Target, a SLAP domain-containing protein from Alkalibacillus: MQKLVYERNWENNLAEKDRNYIEEIFDNLSFDHSRKVDFTYLWQAINHRDDLLVTAIVHNLSGEDVLFNETVVEYVGVAKNQFSLPVTLNAHTSMPWTFIFPSYKSAEKVSELVAPELE

Starting minibinder, 71 residues: MSEILEKIESILEEMEETKDSEEFEKLAKQAKELIQKYVSENGGKDADIQELHVEKIILIQKHEKELEEKQ

Predicted structure:
């Protein structure tokens, strides 16, 4: 059974409506269990420095713990970067996170996140 | 950029520079309170506050790892 958790300090950023939105999205997901790690898009924005911020739920769909350590994450056809998440993602656990892609200049389009190294 | 965002950024710079664990924890609490105030007034989807929040989490994790390595 997949469980939604929040990083210990993440809650400081959430308005109540955003938490409800995340939980509603999570409660209605169907998972593709052929993948070890998957992502569910929540929202994106561009900050004043032209960095692209993509906020998504990260899912560990496997029966083993997963650590993002300098791990490539691609926003397909848009950008990619390496990320180290602050916690190990336990088996069957999902967690929201914001992925930052610096120096983004292309038109805003919605895509999907993938972590090829963890497939 | 709002005055609250500038203040949070300044606190994060001080957190990165300080070597005193007690001062670090005081600054982290101050940043947390300002982030909560900004989110209550502006929502949590603002890109600038999301970036600062991620930076704060990374600084806290680095600080905790450094404390573990010393003892």
């Amino acid at each position: 059974m997949q469980k939604l958790v929040y990083e210990r300090n993440w809650e400081n950023n959430l308005a109540e409506k955003d938490r409800n939105y995340i939980e509603e999205i999570f409660d209605n997901l169907s998972f593709d269990h052929s993948r070890k790690v998957d992502f569910t898009y929540l929202w994106q924005a561009i900050n004043h420095r032209d960095d692209l911020l993509v906020t998504a739920i990260v899912h560990n769909l496997s029966g083993e713990d997963v650590l993002f350590n300098e791990t490539v994450v691609e926003y397909v056809g848009v950008a990619k970067n390496q990320f180290s998440l602050p916690v190990t993602l336990n088996a069957h656990t999902s967690m929201p996170w914001t992925f930052i892609f610096p120096s983004y200049k292309s038109a805003e389009k919605v895509s999907e996140l993938v972590a090829p190294e963890l497939e | 950029m709002s005055e609250i965002l500038e203040k949070i950024e300044s606190i994060l710079e001080e957190m990165e520079e300080t070597k005193d664990s007690e001062e670090f924890e005081k600054l982290a609490k101050q940043a947390k309170e300002l982030i909560q105030k900004y989110v209550s007034e502006n929502g949590g989807k603002d890109a600038d506050i999301q970036e600062l929040h991620v930076e704060k989490i990374i600084l806290i994790q680095k600080h905790e790892k450094e404390l573990e390595e010393k003892q």

The target site has a largely hydrophobic middle, formed by Trp10, Trp43, Leu53, Pro86, Trp97 and Ile100. Around it lie polar and charged groups, including Arg8, Asn9, Asn12, Asn13, Asp18, His48 and Arg49. The binder meets it mainly with helix 3, helped by helix 2 and the loop between them.

Every gain, loss or tie below is computed rather than measured, and so is every structure. Each trial mutates the best binder so far, which I call the reference.

## Trial 1: N42H, K45R, I58F

The binder's loop residue Lys45 rests against target Asp18 and Trp43, while Asn42 (helix 2) and Ile58 (helix 3) have no stable partners. Predicted affinity with these mutations: improved, so they become part of the reference.

Arg45 forms a salt bridge with target Asp18 and lies against Tyr21 and Trp43, Phe58 reaches target Trp97, and His42 stays unengaged. Charge pairing and aromatic packing could both contribute.

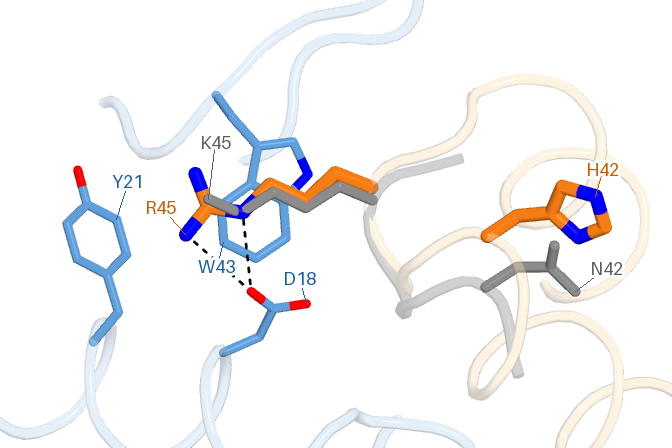
K45R and N42H with target Asp18, Tyr21 and Trp43; old side chains are gray, new ones orange and target residues blue. Here and below, any dashes link polar atoms that lie close in one sampled model; the description keeps to bonds found in a majority of the models.

## Trial 2: K56I, F58M, I60E

On helix 3, Lys56 grazes target Asn13, Phe58 sits on Trp97 and Ile60 on Asn9. With these mutations, the binder is expected to bind less avidly, and the reference stays.

Ile56 has no lasting contact, Met58 only brushes the target's Trp97 patch, and Glu60 hardly reaches Asn9. Looser packing is the likely cost.

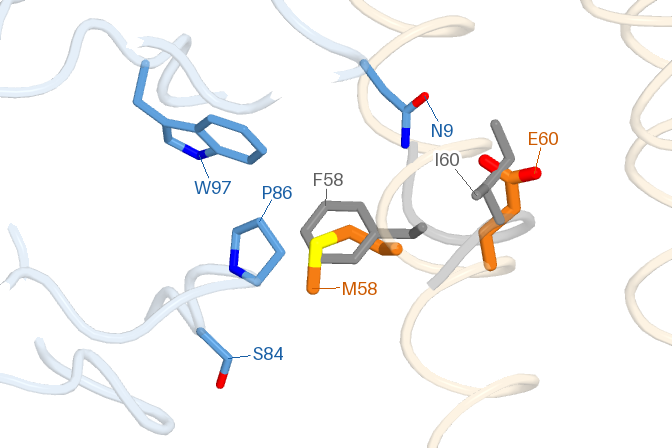
F58M and I60E with target Asn9, Pro86 and Trp97.

## Trial 3: I35T, G44F, R45N

Ile35 on helix 2 touches target Asn13, loop Gly44 skims Asp18, and Arg45 holds Asp18, Tyr21 and Trp43. Here's my read on the prediction: a loss in affinity, so nothing carries forward.

Thr35 keeps its contact and Phe44 gains several, including target Trp10 and Leu14, but Asn45 retains only Trp43. The added packing apparently cannot make up for the salt bridge.

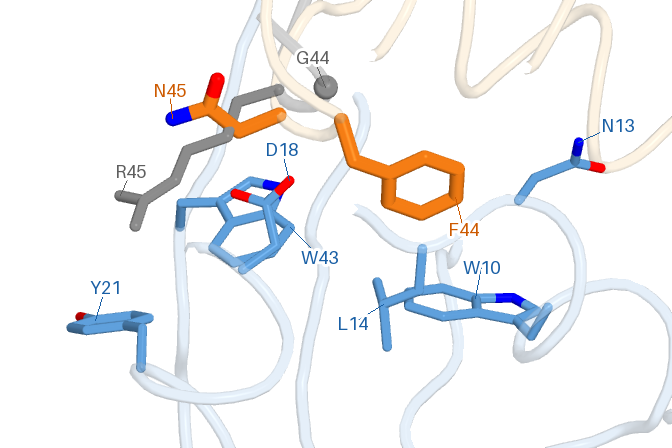
G44F and R45N with target Trp10, Leu14, Asp18 and Trp43.

## Trial 4: A47G, H53K, I57V

Along helix 3, Ala47 sits against target Ala45, Ile46, Asn47 and Leu53. His53 hydrogen-bonds to the target's Asn9 backbone and touches Trp10 and Asn13, while Ile57 covers Asn9, Trp10 and Trp97. What this set does, basically, is boost predicted binding a lot, making it the new reference.

Gly47 makes only faint contact and Lys53 keeps just Asn13, but Val57 adds target Pro86 and binder Val54 gains Trp97. Smaller side chains may let the helix settle better, though no single mutation can take the credit.

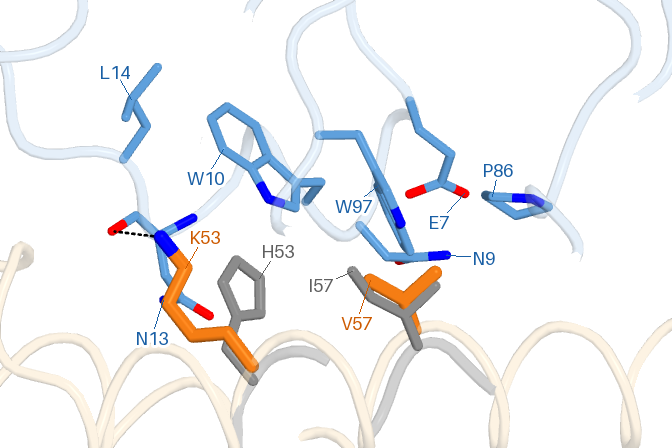
I57V and H53K with target Asn9, Trp10, Asn13, Pro86 and Trp97.

## Trial 5: V39A, E51R, I60W

Val39 on helix 2 touches target Ala15. On helix 3, Glu51 pairs with target Arg49 and leans on Ile100, and Ile60 meets Asn9. When you put these mutations in, computed affinity falls sharply, and the reference stands.

The variant has no reliable bound structure. An arginine facing target Arg49, or a bulky Trp60, could be responsible.

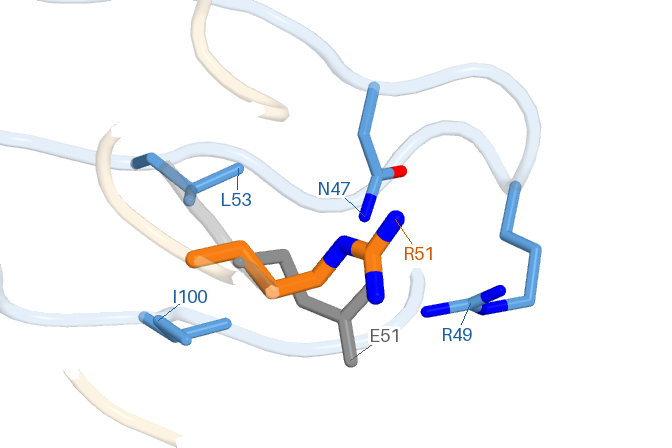
E51R, overlaid on the reference pose, with target Arg49 and Ile100.

## Trial 6: I35L, G47N, F58Y

Ile35 contacts target Asn13, Gly47 lies by the target's Ala45 strand, and Phe58 covers Pro86 and Trp97. Modelled affinity: much worse, so the set is dropped.

The binder cannot be placed with confidence. My guess is that asparagine crowds the strand, though the tyrosine hydroxyl might also suit its nonpolar patch poorly.

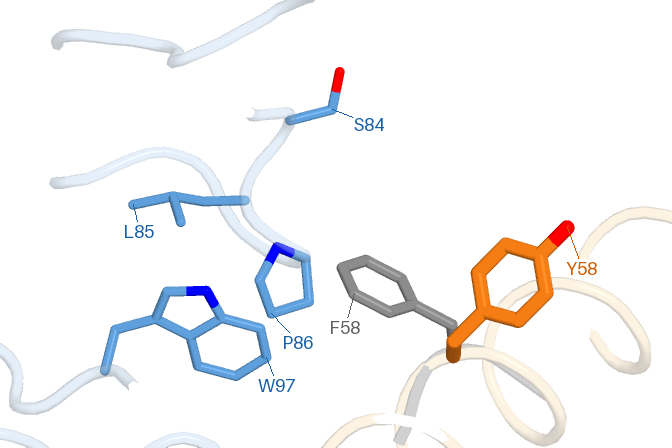
F58Y, overlaid on the reference pose, with target Pro86 and Trp97.

## Trial 7: I35L, R45F, V54I

Ile35 meets target Asn13, Arg45 holds Asp18 and Trp43, and Val54 nestles against Trp97, Thr98 and Ile100. With these changes, the binder is predicted to bind far less avidly, and none is kept.

Leu35 and Ile54 keep the same partners, while Phe45 touches only Trp43. The missing salt bridge is the visible suspect, but a poorer fit at 35 or 54 is possible too.

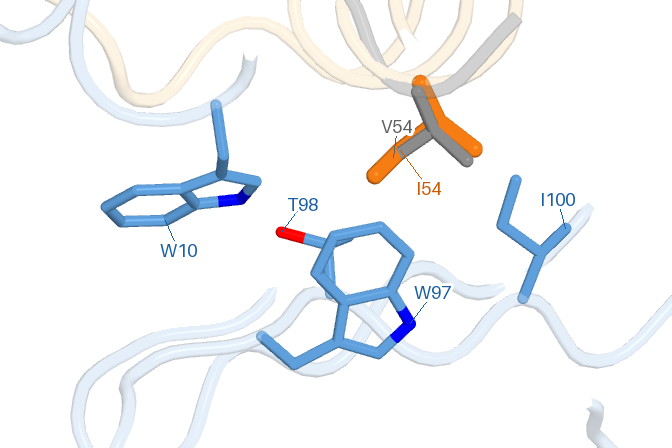
V54I with target Trp10, Trp97, Thr98 and Ile100.

## Trial 8: E9H, Q50D, K53F

Glu9 on helix 1 pairs with target Arg49. On helix 3, Gln50 hydrogen-bonds to target Trp43 and Thr55, and Lys53 touches Asn13. My read: a large predicted loss in affinity, leaving the reference unchanged.

No dependable complex emerges. Aspartate may be too short for the glutamine's hydrogen bonds, but I have no contacts to confirm that.

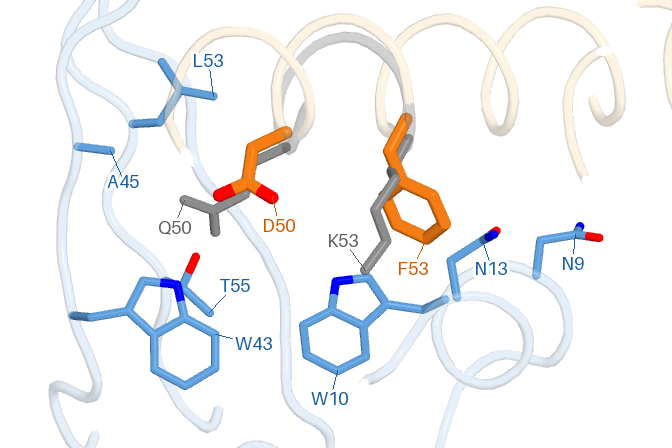
K53F and Q50D with target Asn13, Trp43 and Thr55.

## Trial 9: M1T, Q50L, V57F

The binder's N-terminal Met1 touches target His48, Gln50 bonds to Trp43 and Thr55, and Val57 fits among Asn9, Trp10, Pro86 and Trp97. What these mutations do is cut computed binding heavily, so they are discarded.

Thr1 disengages, and Leu50 touches Trp43 without the hydrogen bonds. Phe57 trades target Pro86 and Trp97 for Asn13, and binder Val54 and Gln61 also lose contacts on that patch, suggesting that the ring displaces the helix.

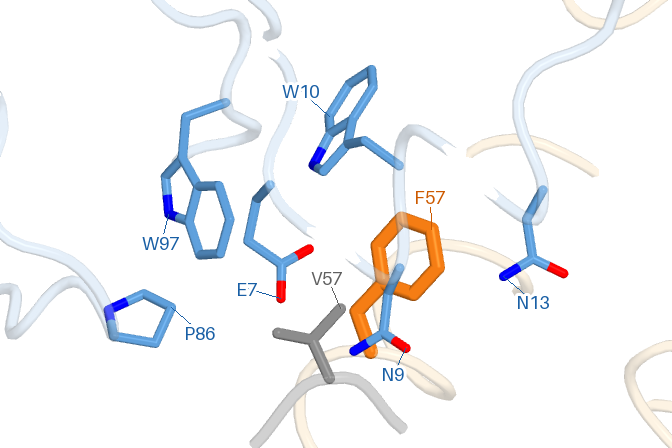
V57F with target Asn9, Trp10, Asn13, Pro86 and Trp97.

## Trial 10: G44P, F58E, E64Q

Gly44 skims target Asp18, Phe58 covers Pro86 and Trp97, and Glu64, late in helix 3, pairs with Arg8. Predicted affinity: greatly worsened, and the reference holds.

Pro44 touches target Ala15 and Asp18, Glu58 finds no stable partner, and Gln64 swaps the salt bridge for a hydrogen bond to Asn9. A carboxylate probably makes a poor substitute for a ring on this hydrophobic patch.

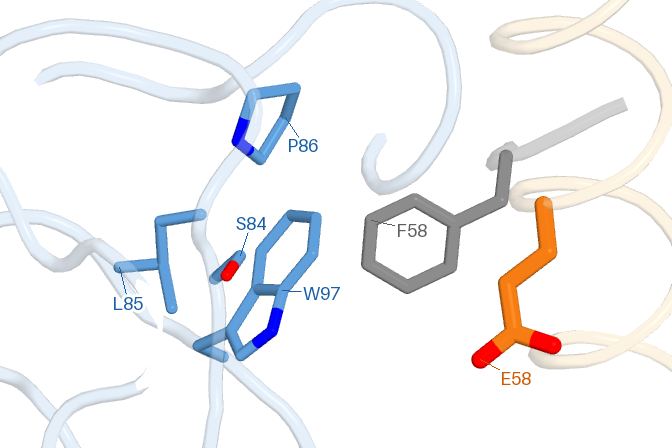
F58E with target Ser84, Leu85, Pro86 and Trp97.

## Trial 11: R45N, D48K, E51Q

Arg45 and Glu51 pair with target Asp18 and Arg49, while Asp48, early in helix 3, hydrogen-bonds to target His48. With these mutations, the binder is expected to bind much less avidly, so they are left behind.

The bound position is uncertain. Disturbing both salt bridges and the His48 bonds together plausibly removes too much polar anchoring.

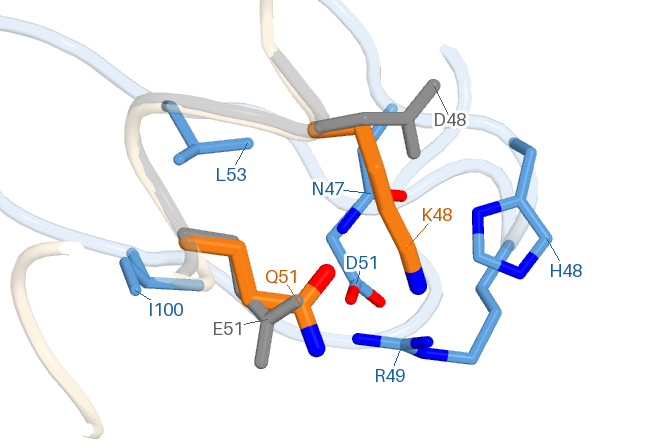
E51Q and D48K, overlaid on the reference pose, with target Asn47, His48 and Arg49.

## Trial 12: G47D, E51Q, V57I

Gly47 lies beside the target's Ala45 strand, Glu51 pairs with Arg49, and Val57 contacts the pocket around Trp10 and Trp97. Here's my read: a steep loss in computed affinity, with no change of reference.

There is no trustworthy structure to inspect. Earlier designs accommodate Ile57, so I lean toward blaming the size and charge of aspartate against the strand.

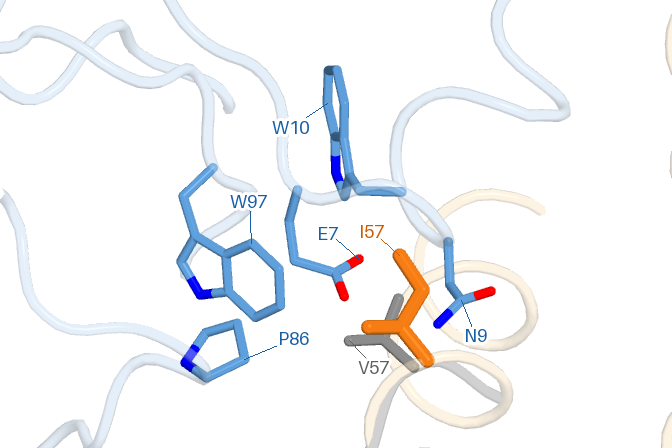
V57I, overlaid on the reference pose, with target Trp10, Pro86 and Trp97.

## Trial 13: D48Q, K53D, V57E

Asp48 holds target His48, Lys53 touches Asn13, and Val57 occupies the Trp10 pocket. Basically, this set reduces predicted binding drastically and is not adopted.

No convincing placement is found. Glu57 would bring charge into a mostly nonpolar pocket near target Glu7, which may be part of the trouble.

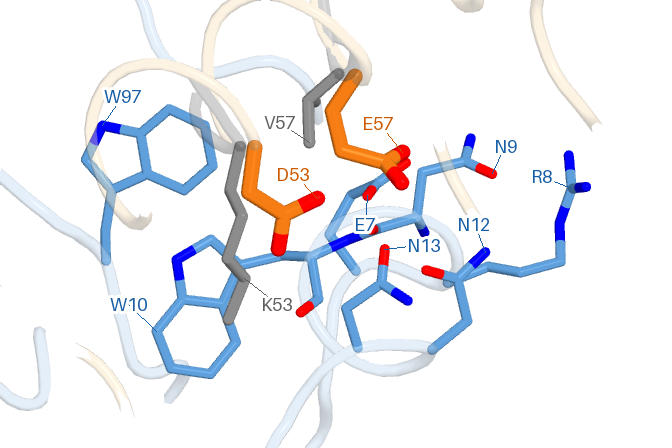
V57E and K53D, overlaid on the reference pose, with target Glu7, Trp10, Asn13 and Trp97.

## Trial 14: E9W, G47S, E64K

Glu9 and Glu64 pair with target Arg49 and Arg8, and Gly47 grazes the Ala45 strand. When you put these in, modelled affinity falls, so the reference remains.

Ser47 hydrogen-bonds to the target's Ile46 backbone, but binder Asp48 loses several contacts, and Trp9 and Lys64 have no steady partners. The lost salt bridges likely outweigh the new bonds.

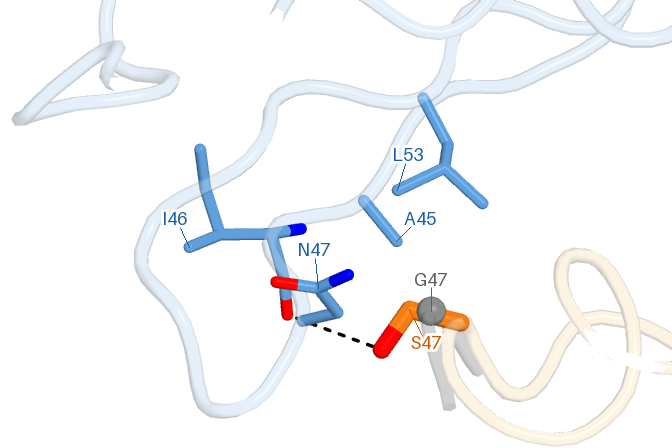
G47S with target Ala45, Ile46, Asn47 and Leu53.

## Trial 15: R45K, E51Q, K56R

Arg45 holds target Asp18 and Trp43, Glu51 meets Arg49 and Ile100, and Lys56 hydrogen-bonds to Asn12 and Asn13. Predicted affinity: roughly maintained, which leaves the reference in place.

Lys45 preserves both salt bridge and packing, while Gln51 and Arg56 make only glancing contacts. Either positive residue seems to serve at 45, and the Glu51 salt bridge looks dispensable here.

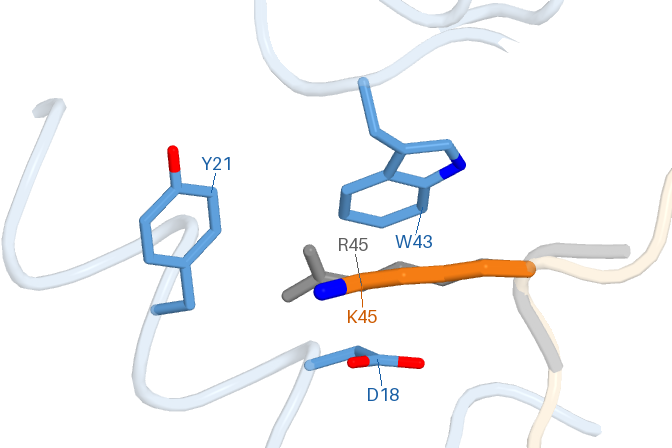
R45K with target Asp18, Tyr21 and Trp43.

## Trial 16: R45N, E51L, V57S

Arg45 and Glu51 bridge to target Asp18 and Arg49, and Val57 fills the Trp10 pocket. With this trio, the binder is predicted to bind far more weakly, and it is set aside.

Asn45 bonds to target Trp43 but loses Asp18, and Leu51 scarcely engages. Ser57 bonds to target Glu7 while giving up Trp10, Pro86 and Trp97. These hydrogen bonds seem a poor trade for charge pairing and hydrophobic burial.

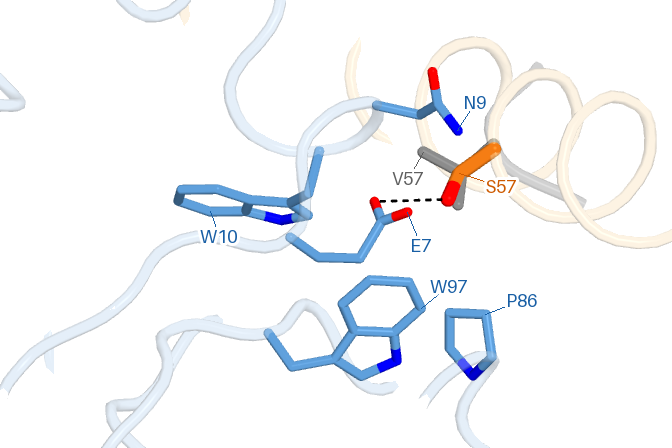
V57S with target Glu7, Asn9, Trp10, Pro86 and Trp97.

## Trial 17: M1S, K32Y, V57Y

Met1 touches target His48, Lys32 on helix 2 meets Asn12 and Asn13, and Val57 sits in its pocket. My read on the computed result: a large loss in affinity, so the reference stays.

Ser1 lets go, Tyr32 keeps the same partners, and Tyr57 exchanges target Trp10 for Glu7. As with Phe57, binder Val54 loses Trp97 and Gln61 its bond to Pro86, again suggesting too much bulk.

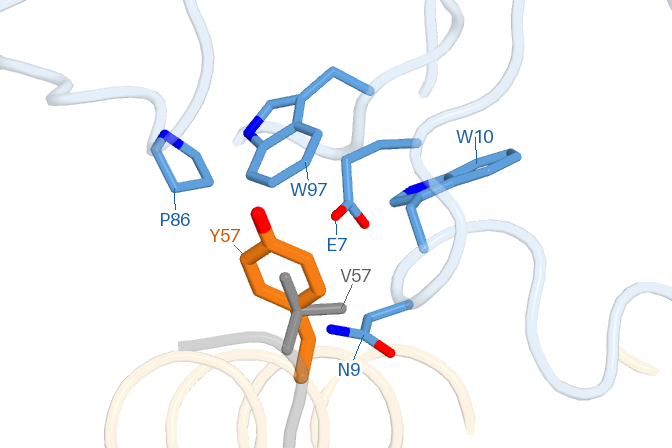
V57Y with target Glu7, Asn9, Trp10, Pro86 and Trp97.

## What this target wants

The best design comes from trial 4. It carries N42H, K45R, A47G, H53K, I57V and I58F, and is predicted to bind far better than the start, with a confidently modelled interface.

Final sequence: MSEILEKIESILEEMEETKDSEEFEKLAKQAKELIQKYVSEHGGRDGDIQELKVEKVFLIQKHEKELEEKQ

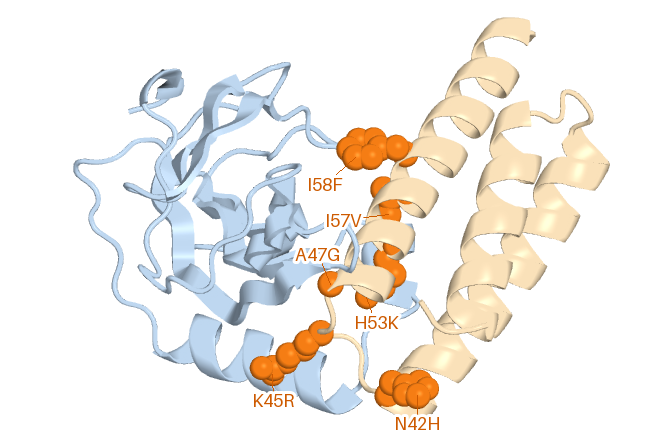
The final complex, with the target pale blue, the binder pale orange and side chains that differ from the start as orange spheres.

The predictions favor a closely fitted hydrophobic face on helix 3: compact Val54 and Val57 against target Trp97 and its neighbors, Phe58 over Pro86 and Trp97, and a tiny residue at binder position 47. Around that face, they favor arginine or lysine at 45 for target Asp18, Asp48 for His48, Gln50 for Trp43 and Thr55, and glutamates at 9 and 64 for Arg49 and Arg8. Binder positions 51 and 56 appear to tolerate conservative changes.

They disfavor aromatic or polar residues at 57, replacing Phe58, enlarging 47, and removing the positive charge at 45. Since the mutations always come in groups, these preferences are inferences, best supported at 45 and 57, where the patterns recur.